# Mutations in a nanobody designed against a WYL domain protein

The target was a WYL domain-containing protein from Chloroflexota, and the sequence used may represent a single domain of it. The site comprised a largely hydrophobic N-terminal helix, strands rich in charged side chains, and adjoining loop residues.

Target sequence: MNLLKRLFGGAANSEAASQDSDALIYYVKGNKCGAITRVRIDRRNDLSRDDDDNFFVRKVVVDSKCYGQVEIELCFDPQYNEISREIRGGVFVTRQDWEAQEAEKRQP

Starting nanobody (VHH) sequence: EVQLAESGGGLVEPGGSLRLSCAASGRSISNYIMGWGRQAPGKQRELVATIDPKGITEYVDSVKGRFTISRDNAKNTVYLQMNSLKPEDTAVYYCNATLISDDGWERSSWGQGTQVTVSS

Folding the sequences together gives this model.
Amino acid sequence: MNLLKRLFGGAANSEAASQDSDALIYYVKGNKCGAITRVRIDRRNDLSRDDDDNFFVRKVVVDSKCYGQVEIELCFDPQYNEISREIRGGVFVTRQDWEAQEAEKRQP
Amino acid sequence: EVQLAESGGGLVEPGGSLRLSCAASGRSISNYIMGWGRQAPGKQRELVATIDPKGITEYVDSVKGRFTISRDNAKNTVYLQMNSLKPEDTAVYYCNATLISDDGWERSSWGQGTQVTVSS
């Protein structure tokens, strides 16, 4: 199992993320059919605050290919740096993995 | 749950060495997959090395042969020996602890980080 790829499909905090300044972007691959889903989390609207001024979100991600479900929970510090992630029914993957999937969809 | 505290970062010249430490508390790390990630300014955090409970390691290509991850479960501590450092290694380095529970959840946590700067 290549853990290195699974833990770095994290939120965008680069120049690419500045095109959508409210977005935290994650990519999840479902165990049911391997479909990779791009998950947008809105920093203003999707996060709850805990007692330590950290943010958290719980989501059920349903892929569009086989409707498999992936459960995620994410926690962030007040600067939106990820401090923890939890996942069931799938794995986190990278933007590059998602882009490769999108490119394969266009192949005959 | 598990708390992670990194130390050992600093300023070093190219070709130099540093040893990072990650002290874990709250839980024993014996069953955890431990790792080191790094984040350079303006870039996404990347995991560079992992070590599983059996001591099996994995590295990204850019650090293979230069970095060595190790664990001391008795001290609840993980290390990253970094040799032949390059300016491209400049980043905040974060310890990671990952547990796959028998309920099907995979849970992963990061420490607060320690700065490594490779510059002449």
């Amino acid at each position: 199992m290549n853990l290195l790829k699974r833990l770095f499909g994290g939120a965008a905090n680069s120049e690419a993320a500045s095109q959508d300044s409210d977005a935290l972007i994650y990519y999840v691959k479902g165990n049911k059919c391997g479909a990779i889903t791009r998950v947008r989390i809105d920093r203003r609207n999707d996060l709850s605050r805990d007692d330590d001024d950290n943010f958290f979100v719980r989501k059920v991600v349903v892929d569009s290919k086989c409707y498999g479900q992936v459960e995620i929970e994410l926690c962030f510090d007040p600067q939106y740096n990820e401090i923890s992630r939890e996942i069931r029914g799938g794995v986190f993957v990278t933007r590059q993995d998602w882009e490769a999937q999108e490119a394969e969809k266009r192949q005959p | 749950e598990v708390q992670l505290a990194e130390s050992g970062g600093g300023l070093v010249e190219p070709g130099g060495s540093l040893r990072l430490s990650c002290a874990a508390s709250g839980r024993s790390i014996s069953n955890y997959i431990m790792g080191w990630g790094r984040q350079a300014p303006g870039k996404q955090r990347e995991l560079v090395a992992t070590i599983d409970p059996k001591g099996i390691t994995e590295y990204v290509d850019s650090v293979k042969g230069r970095f060595t991850i190790s664990r001391d479960n008795a001290k609840n501590t993980v290390y990253l020996q970094m040799n032949s450092l390059k300016p491209e290694d400049t980043a905040v380095y974060y310890c990671n602890a990952t547990l796959i529970s028998d309920d099907g959840w995979e849970r992963s946590s990061w420490g607060q980080g320690t700065q490594v700067t490779v510059s002449s």

All structures and binding outcomes were computed predictions, not measurements. Numbering runs sequentially along each chain rather than by an antibody scheme. Each round mutated the current lead, which was replaced only when predicted binding improved.

## Round 1: p.Arg107Gly

Binder Arg107, in CDR3, lay against target Glu86 and formed a salt bridge with it. From what the model says, p.Arg107Gly likely diminished binding greatly. The variant could not be placed reliably on the target. Glycine offers neither charge nor side-chain packing, so losing both at Glu86 was the probable cause.

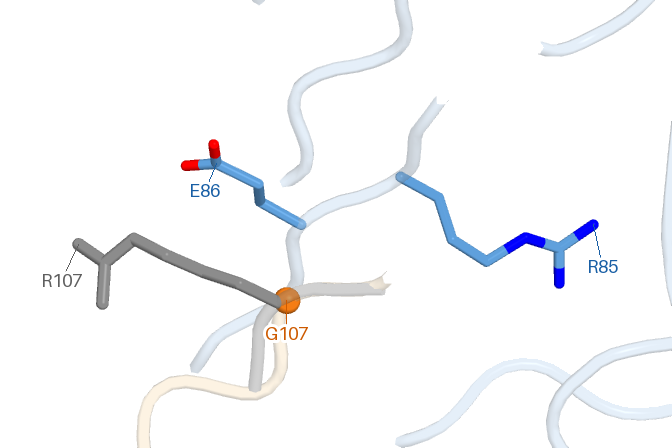
Close-up of p.Arg107Gly superposed on the lead's pose, with the old side chain gray, the new residue orange, and target Arg85 and Glu86 blue. Only one of the repeated predictions is pictured each time, with dashes for its possible hydrogen bonds; the text follows the consensus of the predictions, so the two can differ.

## Round 2: p.Tyr59Arg

Binder Tyr59, in CDR2, made no consistent contact with the target. The predicted effect of p.Tyr59Arg was that binding became neither stronger nor weaker. Arg59 only grazed target Met1, while binder Glu58 and Thr98 gained contacts with target Met1 and Leu7, respectively. The position seemed too peripheral to matter.

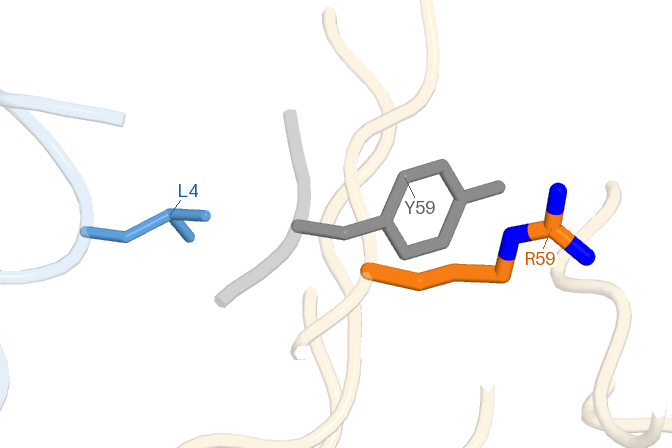
Close-up of p.Tyr59Arg with target Leu4.

## Round 3: p.Trp105Gln + p.Ser108Asn

In CDR3, Trp105 rested on target Glu71, Glu86, Ile87 and Arg88, and Ser108 shared a backbone hydrogen bond with target Arg85. With p.Trp105Gln + p.Ser108Asn, the modelled complex seemed far more loosely bound. No dependable binding mode emerged. Losing the broad indole ring was a plausible cause, but the two mutations were not separated.

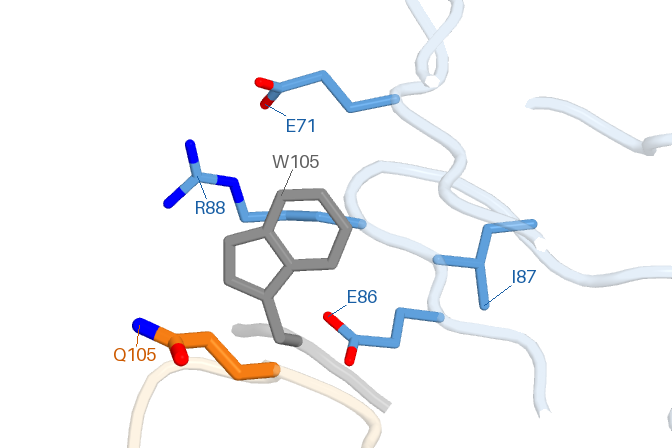
Close-up of p.Trp105Gln superposed on the lead's pose, with target Glu71, Glu86, Ile87 and Arg88.

## Round 4: p.Trp105Tyr

This mutation exchanged the binder tryptophan lying across the target's strands for a smaller aromatic residue. The model suggested that p.Trp105Tyr left affinity about where it was. Tyr105 lost target Glu71 and Ile87 but stayed against Glu86 and Arg88, adding a hydrogen bond to Glu86. Binder Asp103 gained a salt bridge with target Arg88, and binder Gly104 a backbone hydrogen bond with target Gly89. These polar gains may have offset the reduced packing.

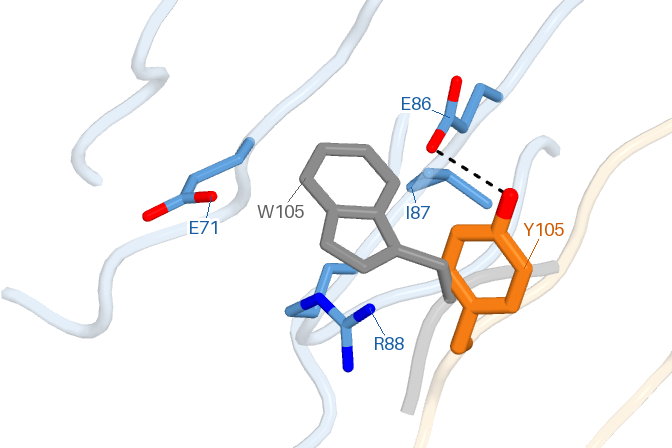
Close-up of p.Trp105Tyr with target Glu71, Glu86, Ile87 and Arg88.

## Round 5: p.Tyr59Lys

Tyr59, which lacked a lasting target contact, was changed to lysine. Relative to the current lead, predicted binding persisted essentially unchanged. Lys59 did not engage the target either, consistent with a position outside the working interface.

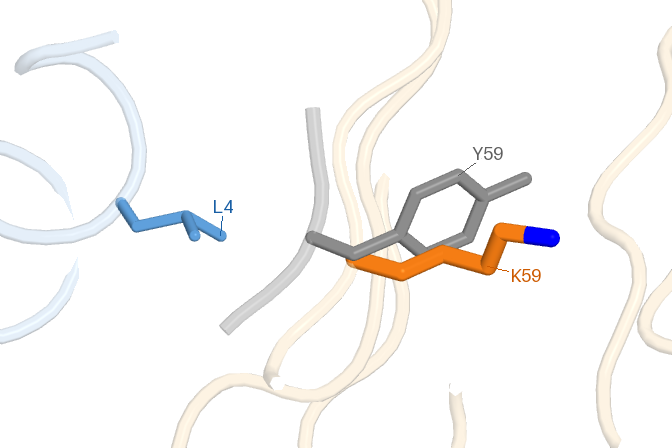
Close-up of p.Tyr59Lys with target Leu4.

## Round 6: p.Ser108Gly

Binder Ser108 met target Arg85 through a hydrogen bond between their backbones. From what the model says, p.Ser108Gly likely enhanced binding, and the variant became the current lead. Gly108 kept that bond, which needs no side chain, and binder Thr98 moved its contact from target Leu3 to Leu7. Glycine may have let CDR3 settle more comfortably, although the contacts did not clearly explain the gain.

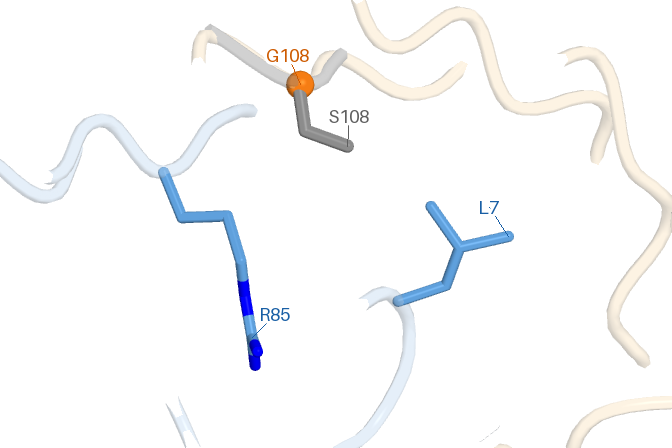
Close-up of p.Ser108Gly with target Leu7 and Arg85.

## Round 7: p.Ile33Thr + p.Leu99Phe

Ile33, in CDR1, touched Leu3 of the target helix, whereas Leu99, in CDR3, had no regular partner. The predicted effect of p.Ile33Thr + p.Leu99Phe was stronger binding, and both were carried forward.

Thr33 lay against target Asn2 and Leu4, and Phe99 just brushed Leu3. Binder Thr50 gained a hydrogen bond to target Asn2, Glu58 a salt bridge with target Lys5, and Asn96 a contact with target Leu4, while binder Trp110 lost its contacts with target Glu82. The helix appeared to have reseated favorably, though neither mutation could be credited alone.

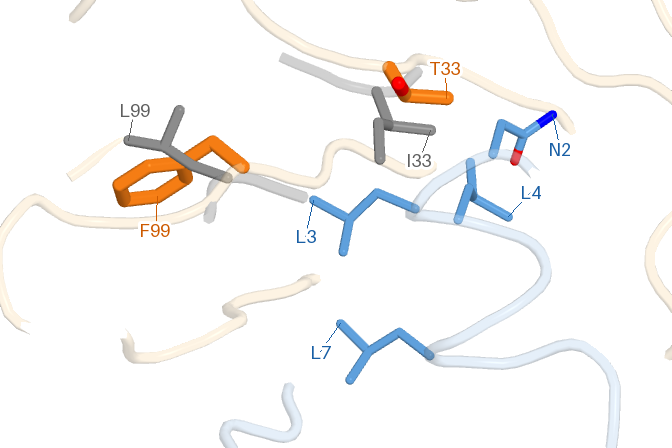
Close-up of p.Ile33Thr + p.Leu99Phe with target Asn2, Leu3, Leu4 and Leu7.

## Round 8: p.Thr33Leu + p.Trp105Met

Binder Thr33 contacted target Asn2 and Leu4, and Trp105 now covered target Glu71 to Glu73 and Glu86 to Arg88. With p.Thr33Leu + p.Trp105Met, the modelled complex seemed much more loosely bound. Its arrangement was too uncertain to interpret. Leucine might have crowded the helix, or flexible methionine might have failed to replace a flat ring.

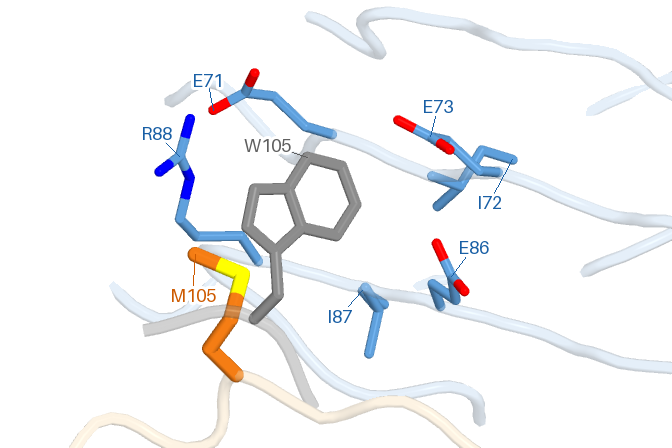
Close-up of p.Trp105Met superposed on the lead's pose, with target Glu71 to Glu73 and Glu86 to Arg88.

## Round 9: p.Ile100Tyr

Ile100, in CDR3, made a hydrophobic contact with target Leu3. The model suggested that p.Ile100Tyr left affinity far lower than before. Tyr100 found no stable partner and the binder shifted, gaining contacts with target Leu7 and Phe8 but losing those from Thr33 and Thr50 to target Asn2. The larger ring probably did not fit where the compact isoleucine had sat.

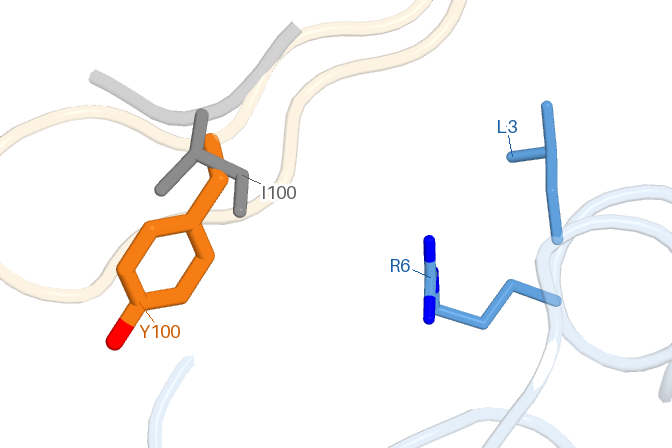
Close-up of p.Ile100Tyr with target Leu3 and Arg6.

## Round 10: p.Gly35Val

Gly35, in CDR1, was in marginal contact with target Leu4. Relative to the current lead, predicted binding deteriorated sharply with p.Gly35Val. Val35 reached target Leu7, and other contacts formed with target Leu3, Phe8 and Asn13. However, binder Thr33 and Thr50 lost target Asn2, and binder Leu47 lost target Lys5. The added side chain probably took up space that the helix needed.

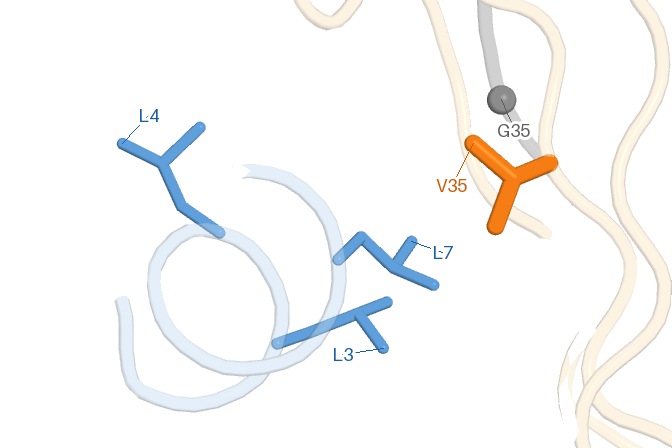
Close-up of p.Gly35Val with target Leu3, Leu4 and Leu7.

## Round 11: p.Thr98Ala

Thr98, in CDR3, sat against the helix face formed by target Leu3, Leu4, Leu7 and Phe8. From what the model says, p.Thr98Ala likely enhanced binding, making this variant the current lead. Ala98 retained only Leu3 and Leu4, but binder Glu106 gained target Leu7, and framework Arg45 hydrogen-bonded to the backbone of target Glu82. A small residue without a hydroxyl probably suited this nonpolar face better.

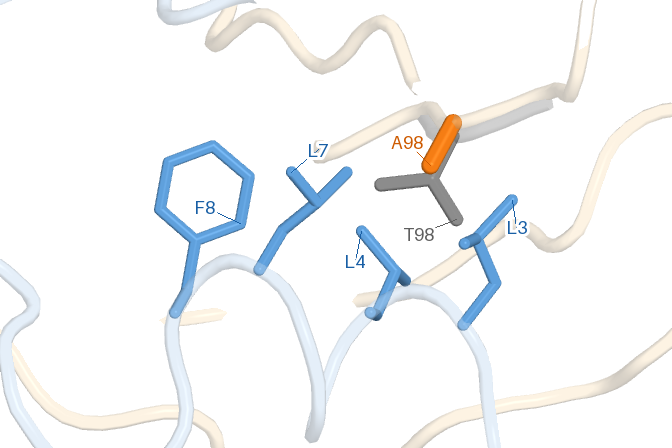
Close-up of p.Thr98Ala with target Leu3, Leu4, Leu7 and Phe8.

## Round 12: p.Phe99Tyr

Binder Phe99 only skimmed target Leu3. The computed effect of p.Phe99Tyr was no appreciable change in binding. Tyr99 made the same glancing contact, and its hydroxyl apparently found nothing to engage.

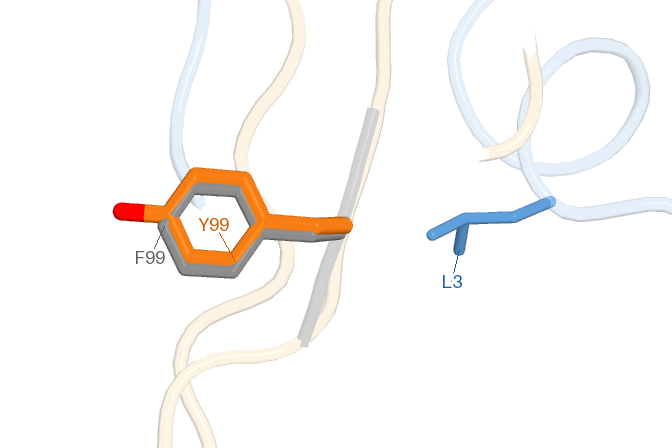
Close-up of p.Phe99Tyr with target Leu3.

## Round 13: p.Gly35Gln + p.Trp105Phe

Binder Gly35 lay at the edge of contact with target Leu4, and Trp105 spanned target Glu71, Ile72 and Glu86 to Arg88. With p.Gly35Gln + p.Trp105Phe, the modelled complex seemed far more loosely bound. The model settled on no trustworthy placement. The valine result made crowding at position 35 plausible, but phenylalanine, which cannot donate a hydrogen bond as tyrosine did, may also have contributed.

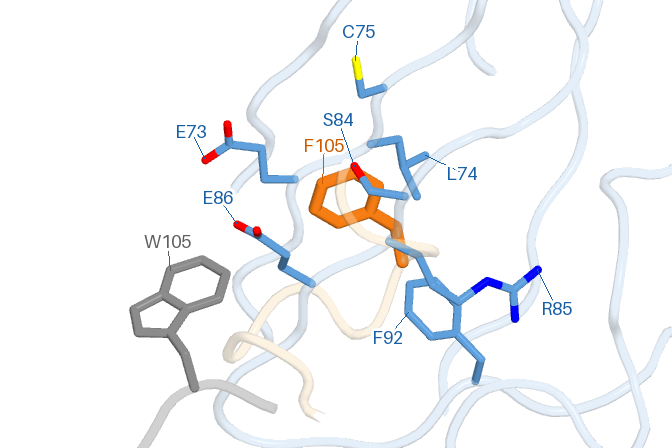
Close-up of p.Trp105Phe superposed on the lead's pose, with target residues including Glu73, Ser84, Arg85 and Glu86.

## Round 14: p.Asn96Phe + p.Asp103Val

In CDR3, Asn96 contacted target Leu4 and Phe8, and the Asp103 backbone hydrogen-bonded to target Arg88. The model suggested that p.Asn96Phe + p.Asp103Val left affinity much lower than before. No reliable geometry was obtained. Phenylalanine could have obstructed the helix, and valine removed a negative charge near Arg88, but their shares remained unknown.

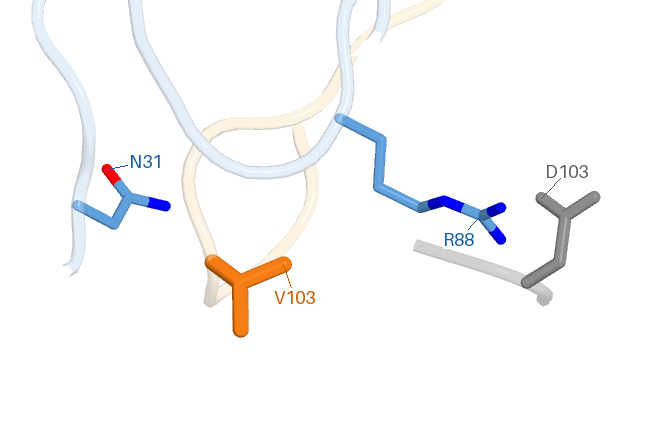
Close-up of p.Asp103Val superposed on the lead's pose, with target Asn31 and Arg88.

## Round 15: p.Ala97Leu + p.Trp105Glu

Ala97, in CDR3, lightly touched target Leu4, while Trp105 covered the strand surface around target Glu71 and Glu86. Relative to the current lead, predicted binding deteriorated greatly with p.Ala97Leu + p.Trp105Glu. The binder's position was left unresolved. Repulsion between Glu105 and those target glutamates was one possible cause, and added bulk at position 97 another.

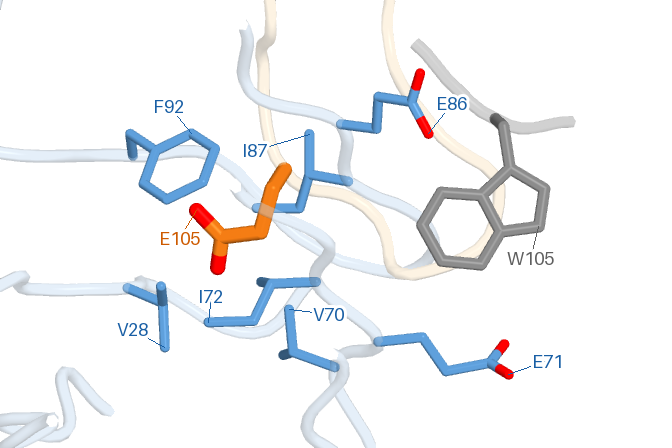
Close-up of p.Trp105Glu superposed on the lead's pose, with target residues including Glu71, Ile72, Glu86 and Ile87.

## Round 16: p.Trp105Arg

Binder Trp105, lying on target Glu71, Ile72 and Glu86 to Arg88, was replaced by a positively charged residue. From what the model says, p.Trp105Arg likely diminished binding severely. The binder adopted a different pose in which Arg105 held no persistent contact. Despite the nearby glutamates, a complementary charge apparently could not substitute for aromatic packing.

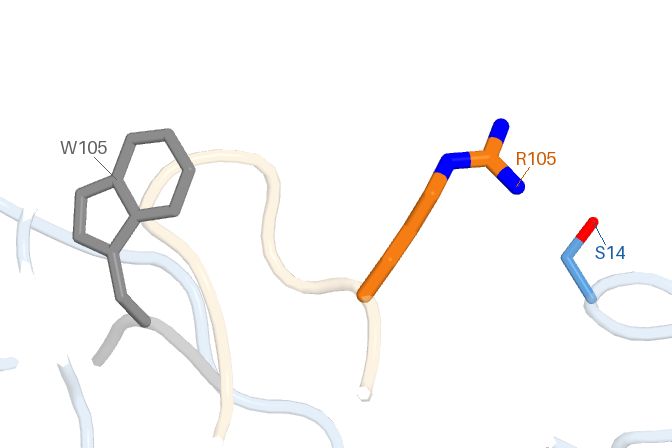
Close-up of p.Trp105Arg with target Ser14, showing the old binder superposed on the new pose.

## Round 17: p.Glu106Pro

Glu106, in CDR3, linked both parts of the site: it contacted helix residues Leu3, Arg6 and Leu7, formed a salt bridge with Arg6, and shared a backbone hydrogen bond with strand residue Ile87. The predicted effect of p.Glu106Pro was much weaker binding.

Pro106 kept target Leu3 and Leu7 but lost both polar interactions, a probable cause given that proline has neither a charge nor a backbone NH. Binder Ser101 gained a hydrogen bond to target Glu86, and binder Asp103 paired with target Arg88 but came close to the like-charged Glu86.

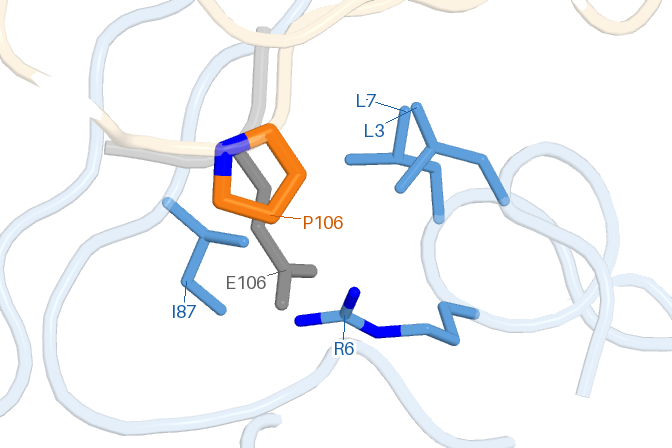
Close-up of p.Glu106Pro with target Leu3, Arg6, Leu7 and Ile87.

## Round 18: p.Thr33Ile + p.Trp105Arg

Binder Thr33 touched target Leu4, and Trp105 lay across the target's strands. With p.Thr33Ile + p.Trp105Arg, the modelled complex seemed far more loosely bound. It had no well-defined arrangement. Arg105 alone had produced a large predicted loss, and restoring the original isoleucine did not rescue it.

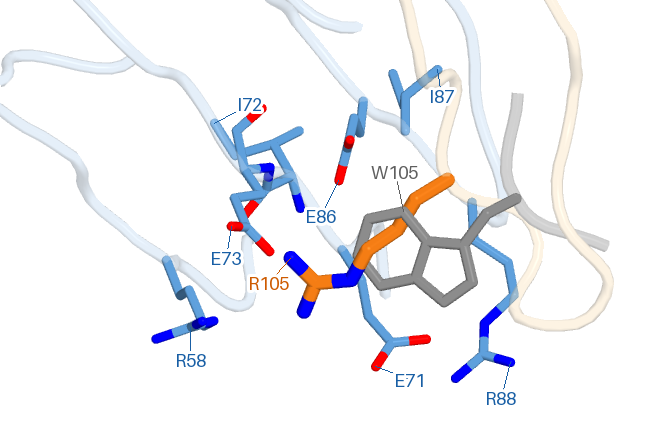
Close-up of p.Trp105Arg superposed on the lead's pose, with target residues including Glu71 to Glu73 and Glu86 to Arg88.

## The final design

The best design came from round 11 and carried p.Ile33Thr + p.Thr98Ala + p.Leu99Phe + p.Ser108Gly. It was predicted to bind far better than the starting nanobody, with a confidently modelled interface.

Final sequence: EVQLAESGGGLVEPGGSLRLSCAASGRSISNYTMGWGRQAPGKQRELVATIDPKGITEYVDSVKGRFTISRDNAKNTVYLQMNSLKPEDTAVYYCNAAFISDDGWERGSWGQGTQVTVSS

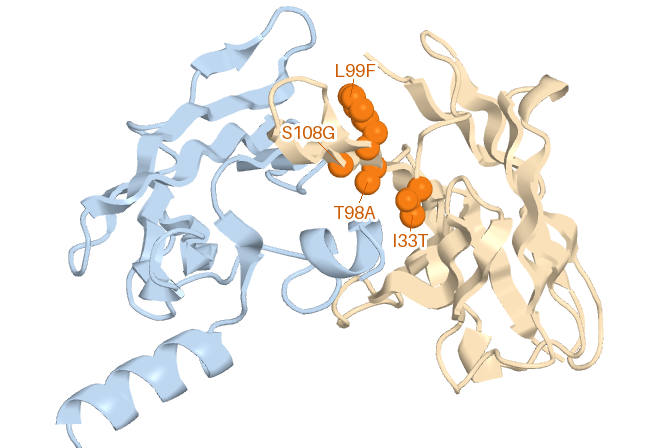
The final complex, with the target pale blue, the binder pale orange, and side chains differing from the start shown as orange spheres.

## What the predictions favored at this site

Along the target's strands, the predictions favored a broad aromatic side chain at binder position 105, where tryptophan and tyrosine performed comparably, and arginine at 107 opposite target Glu86. Binder Glu106, Gly108 and Trp110 made backbone hydrogen bonds with target Ile87, Arg85 and Ile83, respectively, and Glu106 also paired with target Arg6.

Against the target helix, they favored room for its hydrophobic face: glycine at binder position 35, alanine at 98 and a compact aliphatic residue at 100, with Leu47 and Asn96 alongside. Binder Thr50 and Glu58 supplied polar partners for target Asn2 and Lys5. Thr33 and Phe99 improved predicted binding as a pair, while position 59 tolerated both substitutions tried.

The changes to avoid, by these predictions, were added bulk at 35 or 100, proline at 106 and removal of the Arg107 side chain. Every variant lacking an aromatic residue at 105 also fared poorly, although only arginine was tested there alone.